Client: The surface my binder covers on an archaeal FAD synthase is a partly hydrophobic patch of strands and loops, flanked by helices rich in charged residues.

The target is: MKKDKKIMVTGTFEILHPGHIHLFKEASKLGKVYVVVARDENVRRFKKREPIVNEKQRLEVVKSVKYVHRALLGNPGENIFEIIKKIKPDIILLGPDQNVDENKLKEFLKENSINAEVRRLPKRIDKDLYDTSKIIKRIYELNIKIEE

My starting binder is: SRVSPAVLAQYAPVRRELQVDLERSVDEAAAKNPDLSPQEIENMRAFARDAVEEALQRVAKADQASPLSEAEKAKLGRRLLRDGLLNYLLFFN

Predicted complex (target, then binder):
């Protein structure tokens, strides 16, 4: 049963941190983990900046995490429906702070006859978990100058 | 091919309705995630504006192919906006 379930997680995964690893680890307890990594063009559109780490490098790093069964790039453009059809996940696992409206996602799945369960990883109040935005902010605030 | 801005202007009531939904969605996301920077919130809002315009393009094309009531245009627009925002938010982890 556990070995046959497909667990889908999604994200940019630019600069991996313990929060990402916890998500992959918890997903691996449920089944085989399929990680969908955002393409560079989606990063430009979503974050309005160039990727710091390009999609090839982000994919390579994610593939190497021991909890990850398979990592793939998202489809070109913004069509999440096609990647869901390709993976056919049993569970879509959301991170604790991932700003997906679960009810709207469930409506989308129902309208498209996709039999996938939506779950959200609970936030761990006592853990000091880094996220990518905080890491980037910290680097910027330290104003570290590189010698010319 | 894309519908002209002049033609899209005819769908202003639908655009306004989608913009209300957009603002509500961004406000809810900001409230849920107090660690989001003002720039991150503005990036989300900018993407959501693009999603509204893309949804409007598709509503206009559907209406041109087979006339829709105002209620049908709004319903289709809300569905298309939802799908666009889901795609964005699933990758913003």
């Amino acid at each position: 049963m556990k070995k046959d379930k497909k667990i889908m997680v999604t994200g940019t995964f630019e600069i991996l941190h313990p929060g990402h690893i916890h998500l992959f680890k918890e997903a691996s307890k449920l089944g085989k983990v399929y990680v969908v990594v955002a393409r560079d063009e989606n990063v430009r559109r979503f974050k309005k900046r160039e990727p710091i780490v390009n999609e090839k490098q982000r994919l390579e790093v994610v593939k190497s995490v021991k909890y990850v069964h398979r990592a793939l790039l998202g489809n070109p453009g913004e069509n999440i429906f096609e990647i869901i059809k390709k993976i056919k996940p049993d569970i879509i696992l959301l991170g604790p702070d991932q700003n997906v409206d679960e009810n709207k996602l469930k409506e989308f799945l129902k309208e498209n006859s996709i039999n996938a369960e939506v779950r959200r990883l609970p936030k761990r109040i006592d853990k000091d978990l880094y996220d990518t935005s905080k890491i980037i902010k910290r680097i910027y605030e330290l104003n570290i100058k590189i010698e010319e | 091919s894309r519908v002209s801005p002049a033609v899209l202007a005819q769908y202003a009531p639908v655009r306004r309705e989608l913009q209300v939904d957009l603002e509500r969605s961004v406000d809810e996301a900001a409230a849920k995630n107090p660690d989001l920077s003002p720039q991150e919130i503005e990036n989300m809002r900018a993407f959501a504006r693009d999603a509204v315009e893309e949804a409007l393009q598709r509503v206009a094309k559907a209406d041109q192919a087979s006339p829709l009531s105002e209620a049908e245009k709004a319903k289709l627009g809300r569905r298309l906006l939802r799908d666009g925002l889901l795609n964005y938010l699933l990758f913003f982890n």

Consultant: The binder meets that patch mainly through its third helix and tail. Every structure and binding outcome here is a computed prediction, not a measurement. Each variant is compared with the template, the best design so far.

Client: Pick the word for the L36V/F92W variant's binding: stronger or weaker?

Consultant: Neither; it is predicted to be about equal, so the template stays. Binder position 36 hardly engages either way. The new Trp92 rests against target Asn99, but binder Asn93 loses its hydrogen bonds to target Thr10 and Gln98, perhaps cancelling any gain.

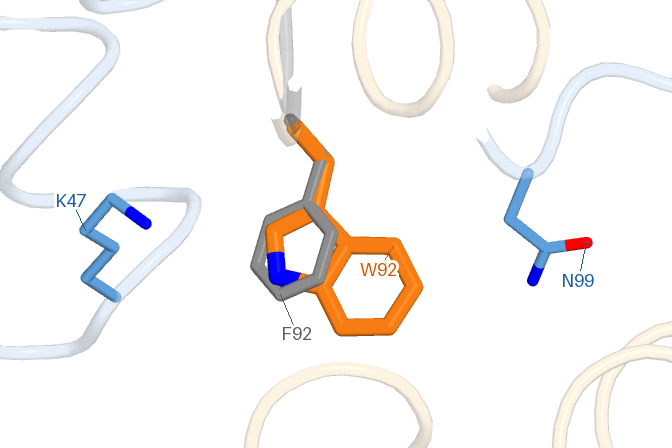
F92W beside target Lys47 and Asn99, with the old side chain gray, the new one orange and target residues blue. Here and below, any dashes link polar atoms that lie close in one sampled model; the text counts only contacts that most of the models share.

Client: Is binding better after D83L/L86F/N87H, or not?

Consultant: Not. It's predicted to be far worse. Binder Asp83 and Leu86 normally lie against target Phe108, while Asn87 hydrogen-bonds to the backbone of target Glu78 and Ile80. Larger rings may not fit, but the variant has no reliable placement to inspect.

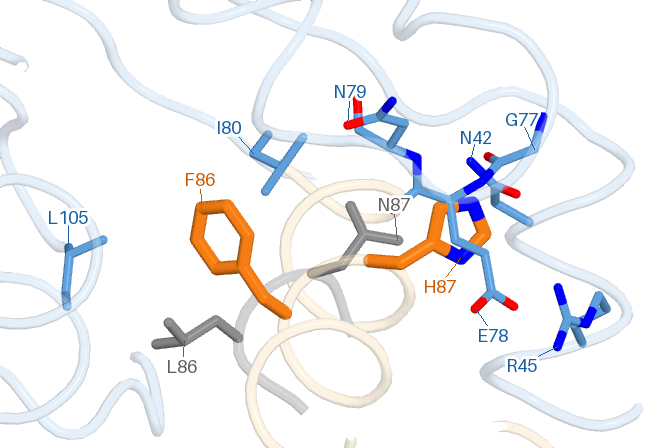
L86F/N87H overlaid on the template's pose, near target Glu78, Ile80 and Leu105.

Client: So if I introduce A46M/R79H, does binding go down?

Consultant: Yes, predicted binding drops. Binder Met46 gains contact with target Lys48, but the shorter, mostly neutral His79 gives up arginine's salt bridge to target Glu111. Binder Asn43 also loses packing, and Asn93 its hydrogen bonds.

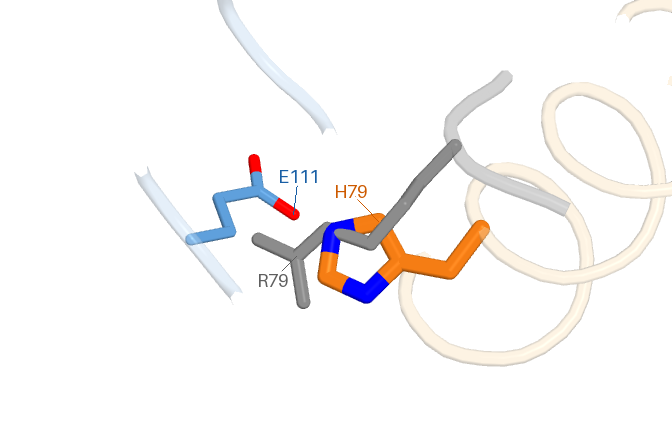
R79H beside target Glu111.

Client: Stronger or weaker with R79Y/L90K?

Consultant: Far weaker in the prediction, with no dependable pose. The binder loses the charge facing target Glu111, and lysine replaces a leucine nestled against target Ile80 and Val100, probably a costly place for a charge.

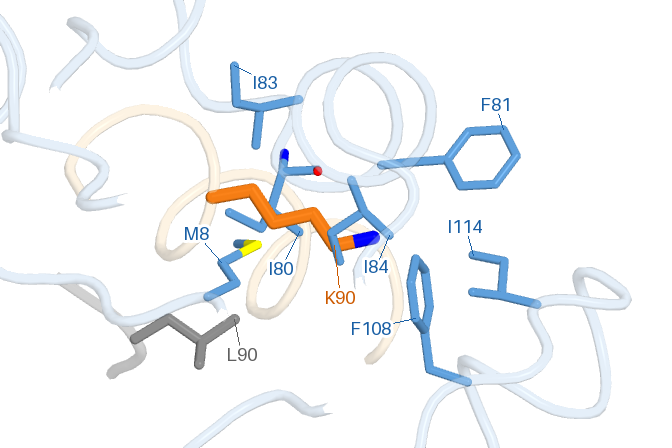
L90K overlaid on the template's pose, near target Ile80, Phe81 and Phe108.

Client: Does L86K/L89V improve binding?

Consultant: No, it is modelled as far worse, and the docking becomes uncertain. Binder Leu86 sits against target Lys104, Leu105 and Phe108, where lysine would plausibly meet both grease and like charge. Valine, a poorer helix former, may add trouble at binder position 89.

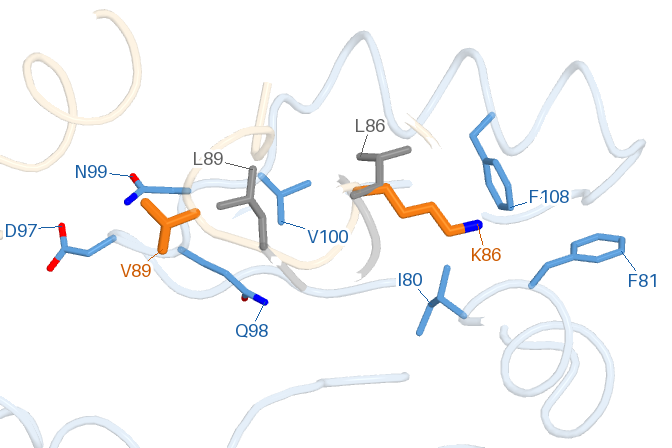
L86K/L89V overlaid on the template's pose, near target Ile80, Val100 and Phe108.

Client: If I introduce S25T/R82P/N87H, does binding fall?

Consultant: Yes, predicted binding falls sharply, leaving no trustworthy pose. Binder Ser25 is peripheral, but Arg82 forms salt bridges with target Glu107 and Glu111. Proline cannot do that and probably distorts the helix, while binder Asn87 is also gone.

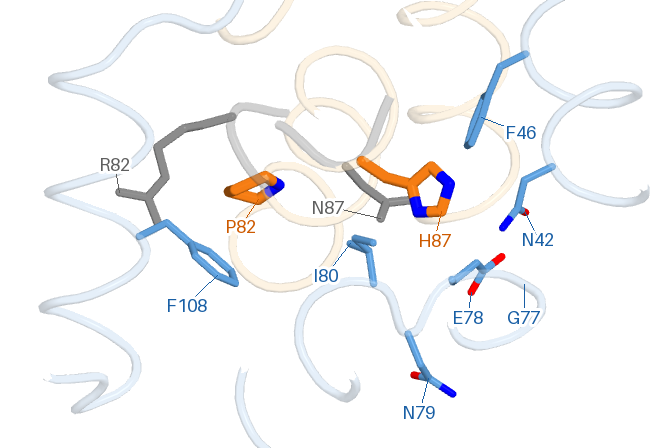
R82P/N87H with target Glu78, Ile80 and Phe108.

Client: Which word fits N43D/N93I, stronger or weaker?

Consultant: Weaker, by prediction. Binder Asn43 hydrogen-bonds to the backbone of target Lys47, and binder Asn93 to target Thr10 and Gln98. Neither replacement keeps those bonds, possibly because neither side chain can donate one.

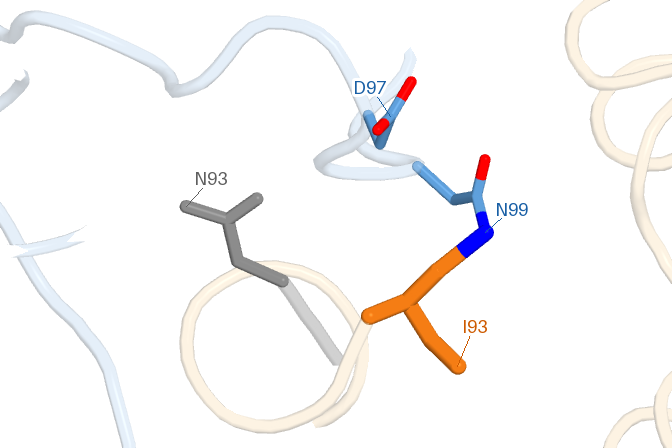
N93I near target Asp97 and Asn99, with the old binder overlaid on the new pose.

Client: Is binding better after N87Q/L89G?

Consultant: No, it is computed to be far worse, without a convincing bound arrangement. Glutamine may overshoot the target backbone that binder Asn87 reaches. Glycine removes the side chain lying on target Asn99 and Val100 and may loosen the helix.

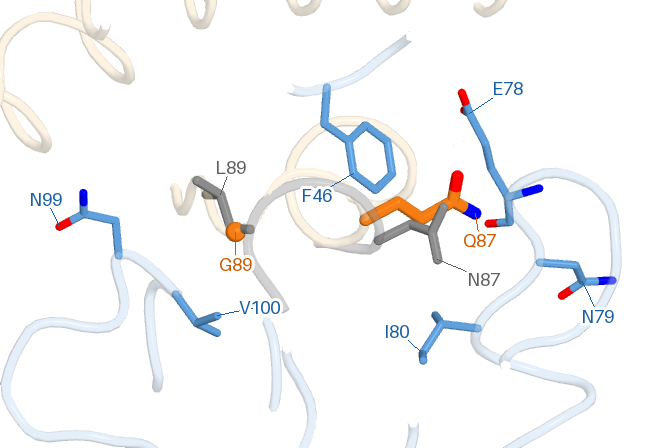
N87Q/L89G overlaid on the template's pose, near target Glu78, Ile80, Asn99 and Val100.

Client: Does binding go down with E54S/L89A/F92N?

Consultant: No, predicted binding goes up greatly, and this becomes the template. Binder Ser54 hydrogen-bonds to target Glu78, which the old glutamate may have repelled. Binder Ala89 lets go of target Asn99 but keeps Val100. Where binder Phe92 only grazed target Lys47, asparagine hydrogen-bonds to it and rests on target Phe46. Some neighboring contacts disappear, and no single replacement can take the credit.

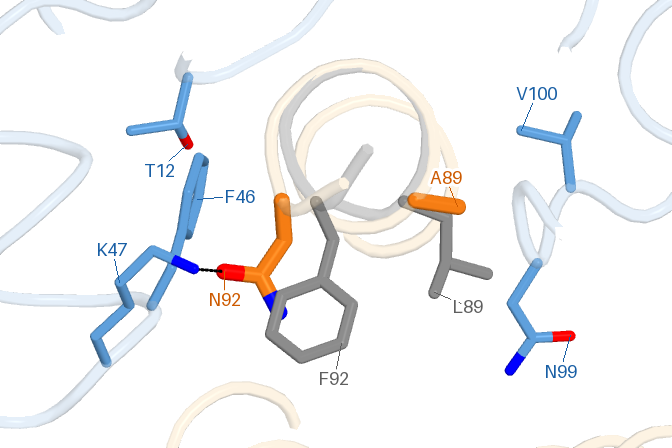
L89A/F92N with target Phe46, Lys47, Asn99 and Val100.

Client: Is the A29Y/N93D variant stronger or weaker?

Consultant: Weaker, as modelled. Binder Tyr29 gains packing on target Asn99 as binder Asn33 loses it, and Asp93 keeps asparagine's contacts with target Thr12 and Gln98. The contacts don't explain the decline.

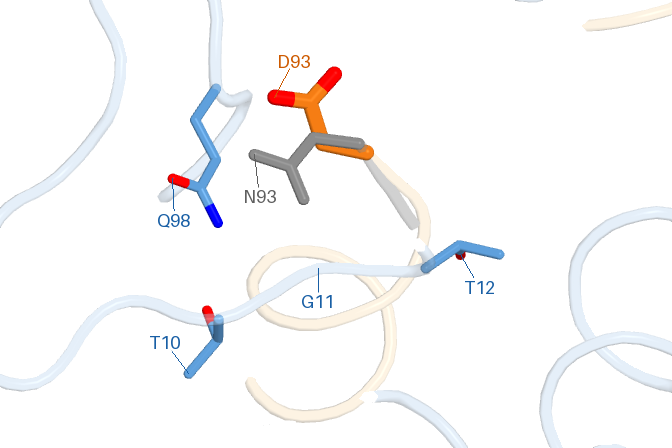
N93D with target Thr10, Gly11, Thr12 and Gln98.

Client: Is binding better after A29V/F47Y, or not?

Consultant: Better, yes, in the prediction, and both replacements join the template. Binder Val29 settles against target Asn99, which alanine only brushed, though binder Asn33 loses packing there. Binder Tyr47 keeps phenylalanine's contacts with target Arg45 and Phe46. Valine's extra bulk may help, but neither change is isolated.

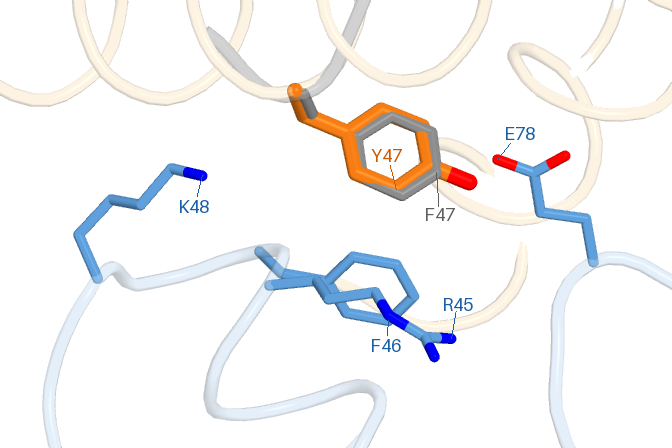
F47Y with target Arg45, Phe46, Lys48 and Glu78.

Client: So if I introduce A51Y/R82N, does binding go down?

Consultant: Yes, a steep drop is predicted. Binder Tyr51 reaches target Glu78, but binder Ser54 loses its hydrogen bond there. Binder Asn82, short and neutral, forfeits arginine's salt bridge to target Glu111 and its packing on target Lys104 and Phe108. Gains elsewhere apparently cannot compensate.

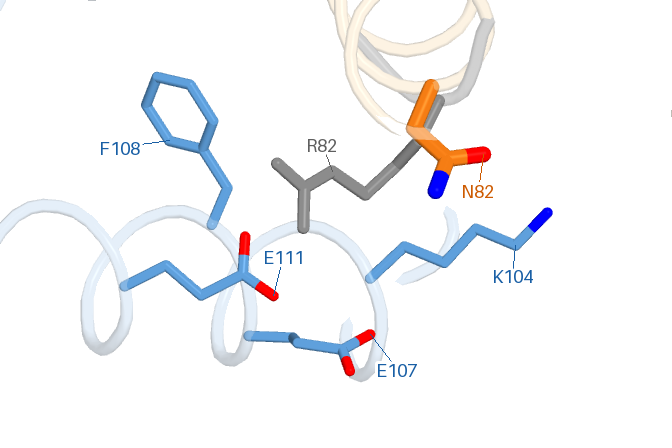
R82N with target Lys104, Glu107, Phe108 and Glu111.

Client: Stronger or weaker for N43Y/A89V/F91T?

Consultant: Far weaker by prediction, with no credible placement. Binder Phe91 nestles among target Thr10, Val36, Ala38 and Phe46, a pocket threonine probably cannot fill. Losing binder Asn43's hydrogen bond and putting valine in the helix may contribute.

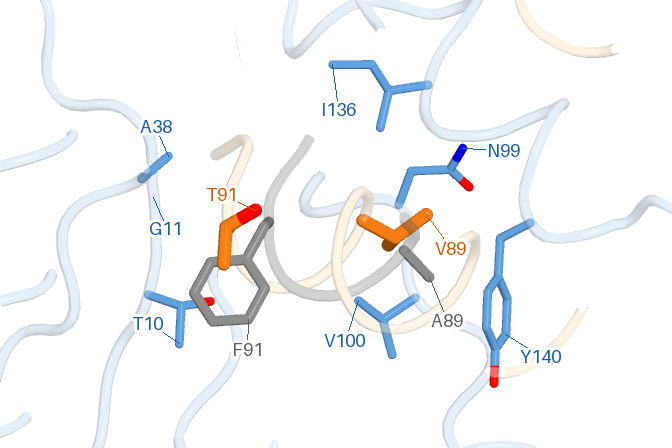
A89V/F91T with target Thr10, Ala38, Asn99 and Val100.

Client: Does L86M/L90M make binding better?

Consultant: No, it is predicted to be far worse. Binder Met86 loses leucine's contact with target Ile80, while Met90 adds target Thr10, Ile80 and Leu94. Elsewhere some contacts form, but binder Val29's packing and Ser54's hydrogen bond go. This hardly explains so large a drop; flexible methionine may fit less snugly than leucine.

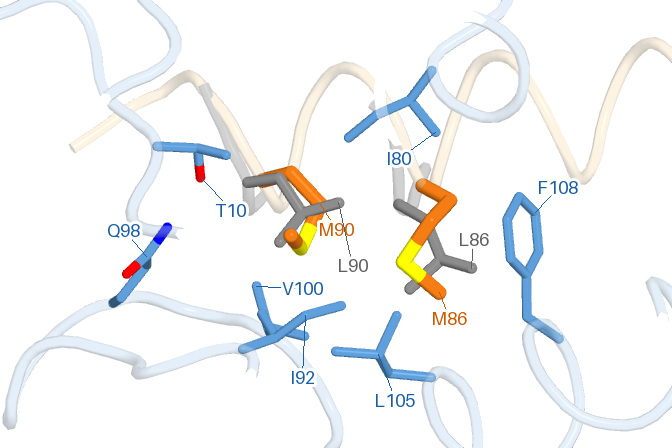
L86M/L90M with target Ile80, Val100, Leu105 and Phe108.

Client: Does binding drop with N87Y/F91H/N93H?

Consultant: Yes, modelled binding drops heavily, and the pose is unreliable. Tyrosine may crowd target Glu78 and Ile80, where binder Asn87 sits, and histidine may be too polar for binder Phe91's pocket. The effect of N93H can't be separated.

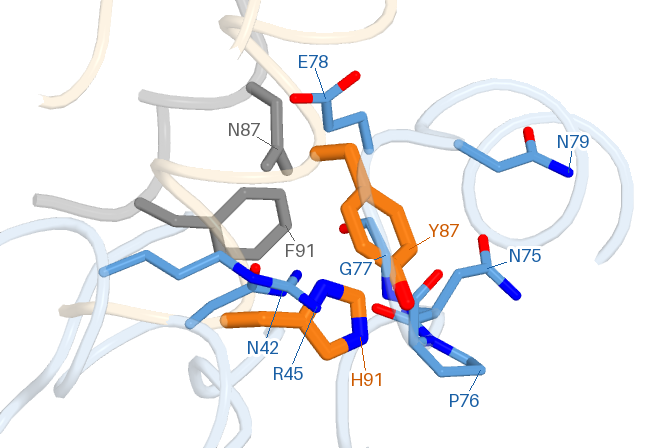
N87Y/F91H overlaid on the template's pose, near target Asn42, Arg45 and Glu78.

Client: Pick the word for D50T/R79T/N92D: stronger or weaker?

Consultant: Much weaker, as computed. Binder Asp92 turns a hydrogen bond with target Lys47 into a salt bridge, but the threonines surrender the bridges to target Lys48 and Glu111, and binder Asn43 loses its hold. Those losses probably outweigh the gain.

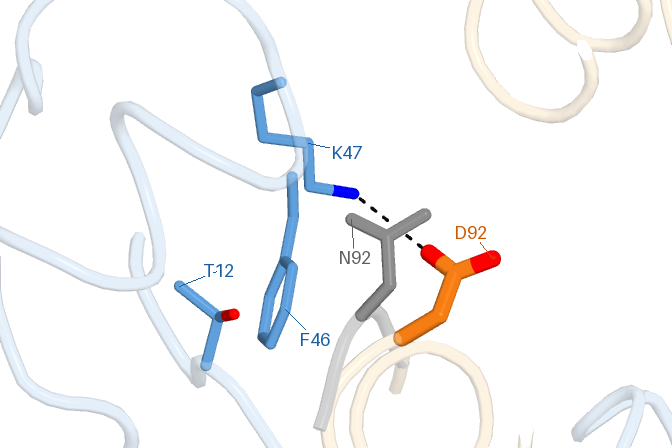
N92D with target Thr12, Phe46 and Lys47.

Client: Is binding better after D83R/A89L/L90M?

Consultant: No, the prediction is far worse, and the binder shifts. Its Arg83 only skims the surface where aspartate lay against target Phe108. Binder Leu89 regains target Asn99 and Met90 reaches target Ile80 and Leu94, but binder Val29 and Asn43 lose contacts. The combined bulk may displace the helix.

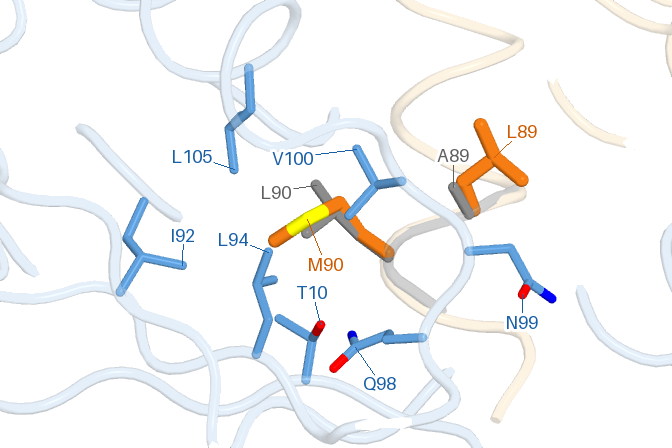
A89L/L90M with target Leu94, Asn99, Val100 and Leu105.

Client: Which design comes out best overall?

Consultant: The one carrying A29V/F47Y/E54S/L89A/F92N, predicted to bind far better than the start, with a confidently modelled interface.

Its sequence is: SRVSPAVLAQYAPVRRELQVDLERSVDEVAAKNPDLSPQEIENMRAYARDAVESALQRVAKADQASPLSEAEKAKLGRRLLRDGLLNYALFNN

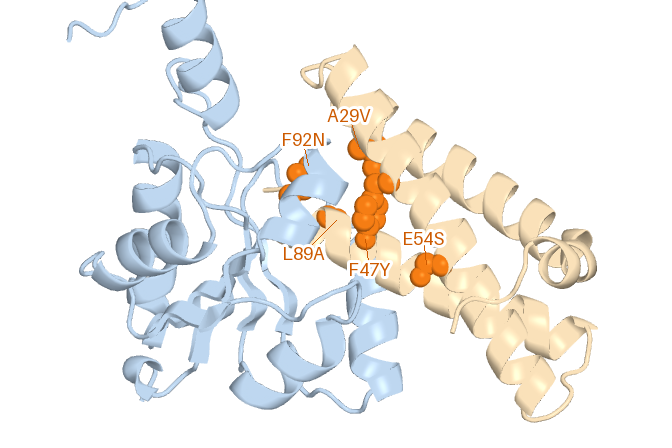
The whole final complex, with the target pale blue, the binder pale orange and side chains that differ from the start as orange spheres.

Client: What does this target want from a binder?

Consultant: The predictions favor a hydrophobic center on the binder's third helix: Leu86 against target Leu105 and Phe108, Leu90 against target Val100, and Phe91 in the pocket by target Val36 and Ala38, with a compact Asn87 alongside. Around it they favor complementary charges, binder Arg79 and Arg82 facing target Glu111 and binder Asp50 facing target Lys48. Neutral hydrogen-bonding groups suit binder positions 43, 54, 92 and 93, small nonpolar ones 29 and 89, and an aromatic ring 47.

Variants that put charge or methionine in the center, enlarge binder Asn87, remove the salt bridges, or place proline or glycine in that helix are all predicted to bind worse. Since replacements come in groups, each preference is an inference, but extra contacts alone do not ensure better predicted binding.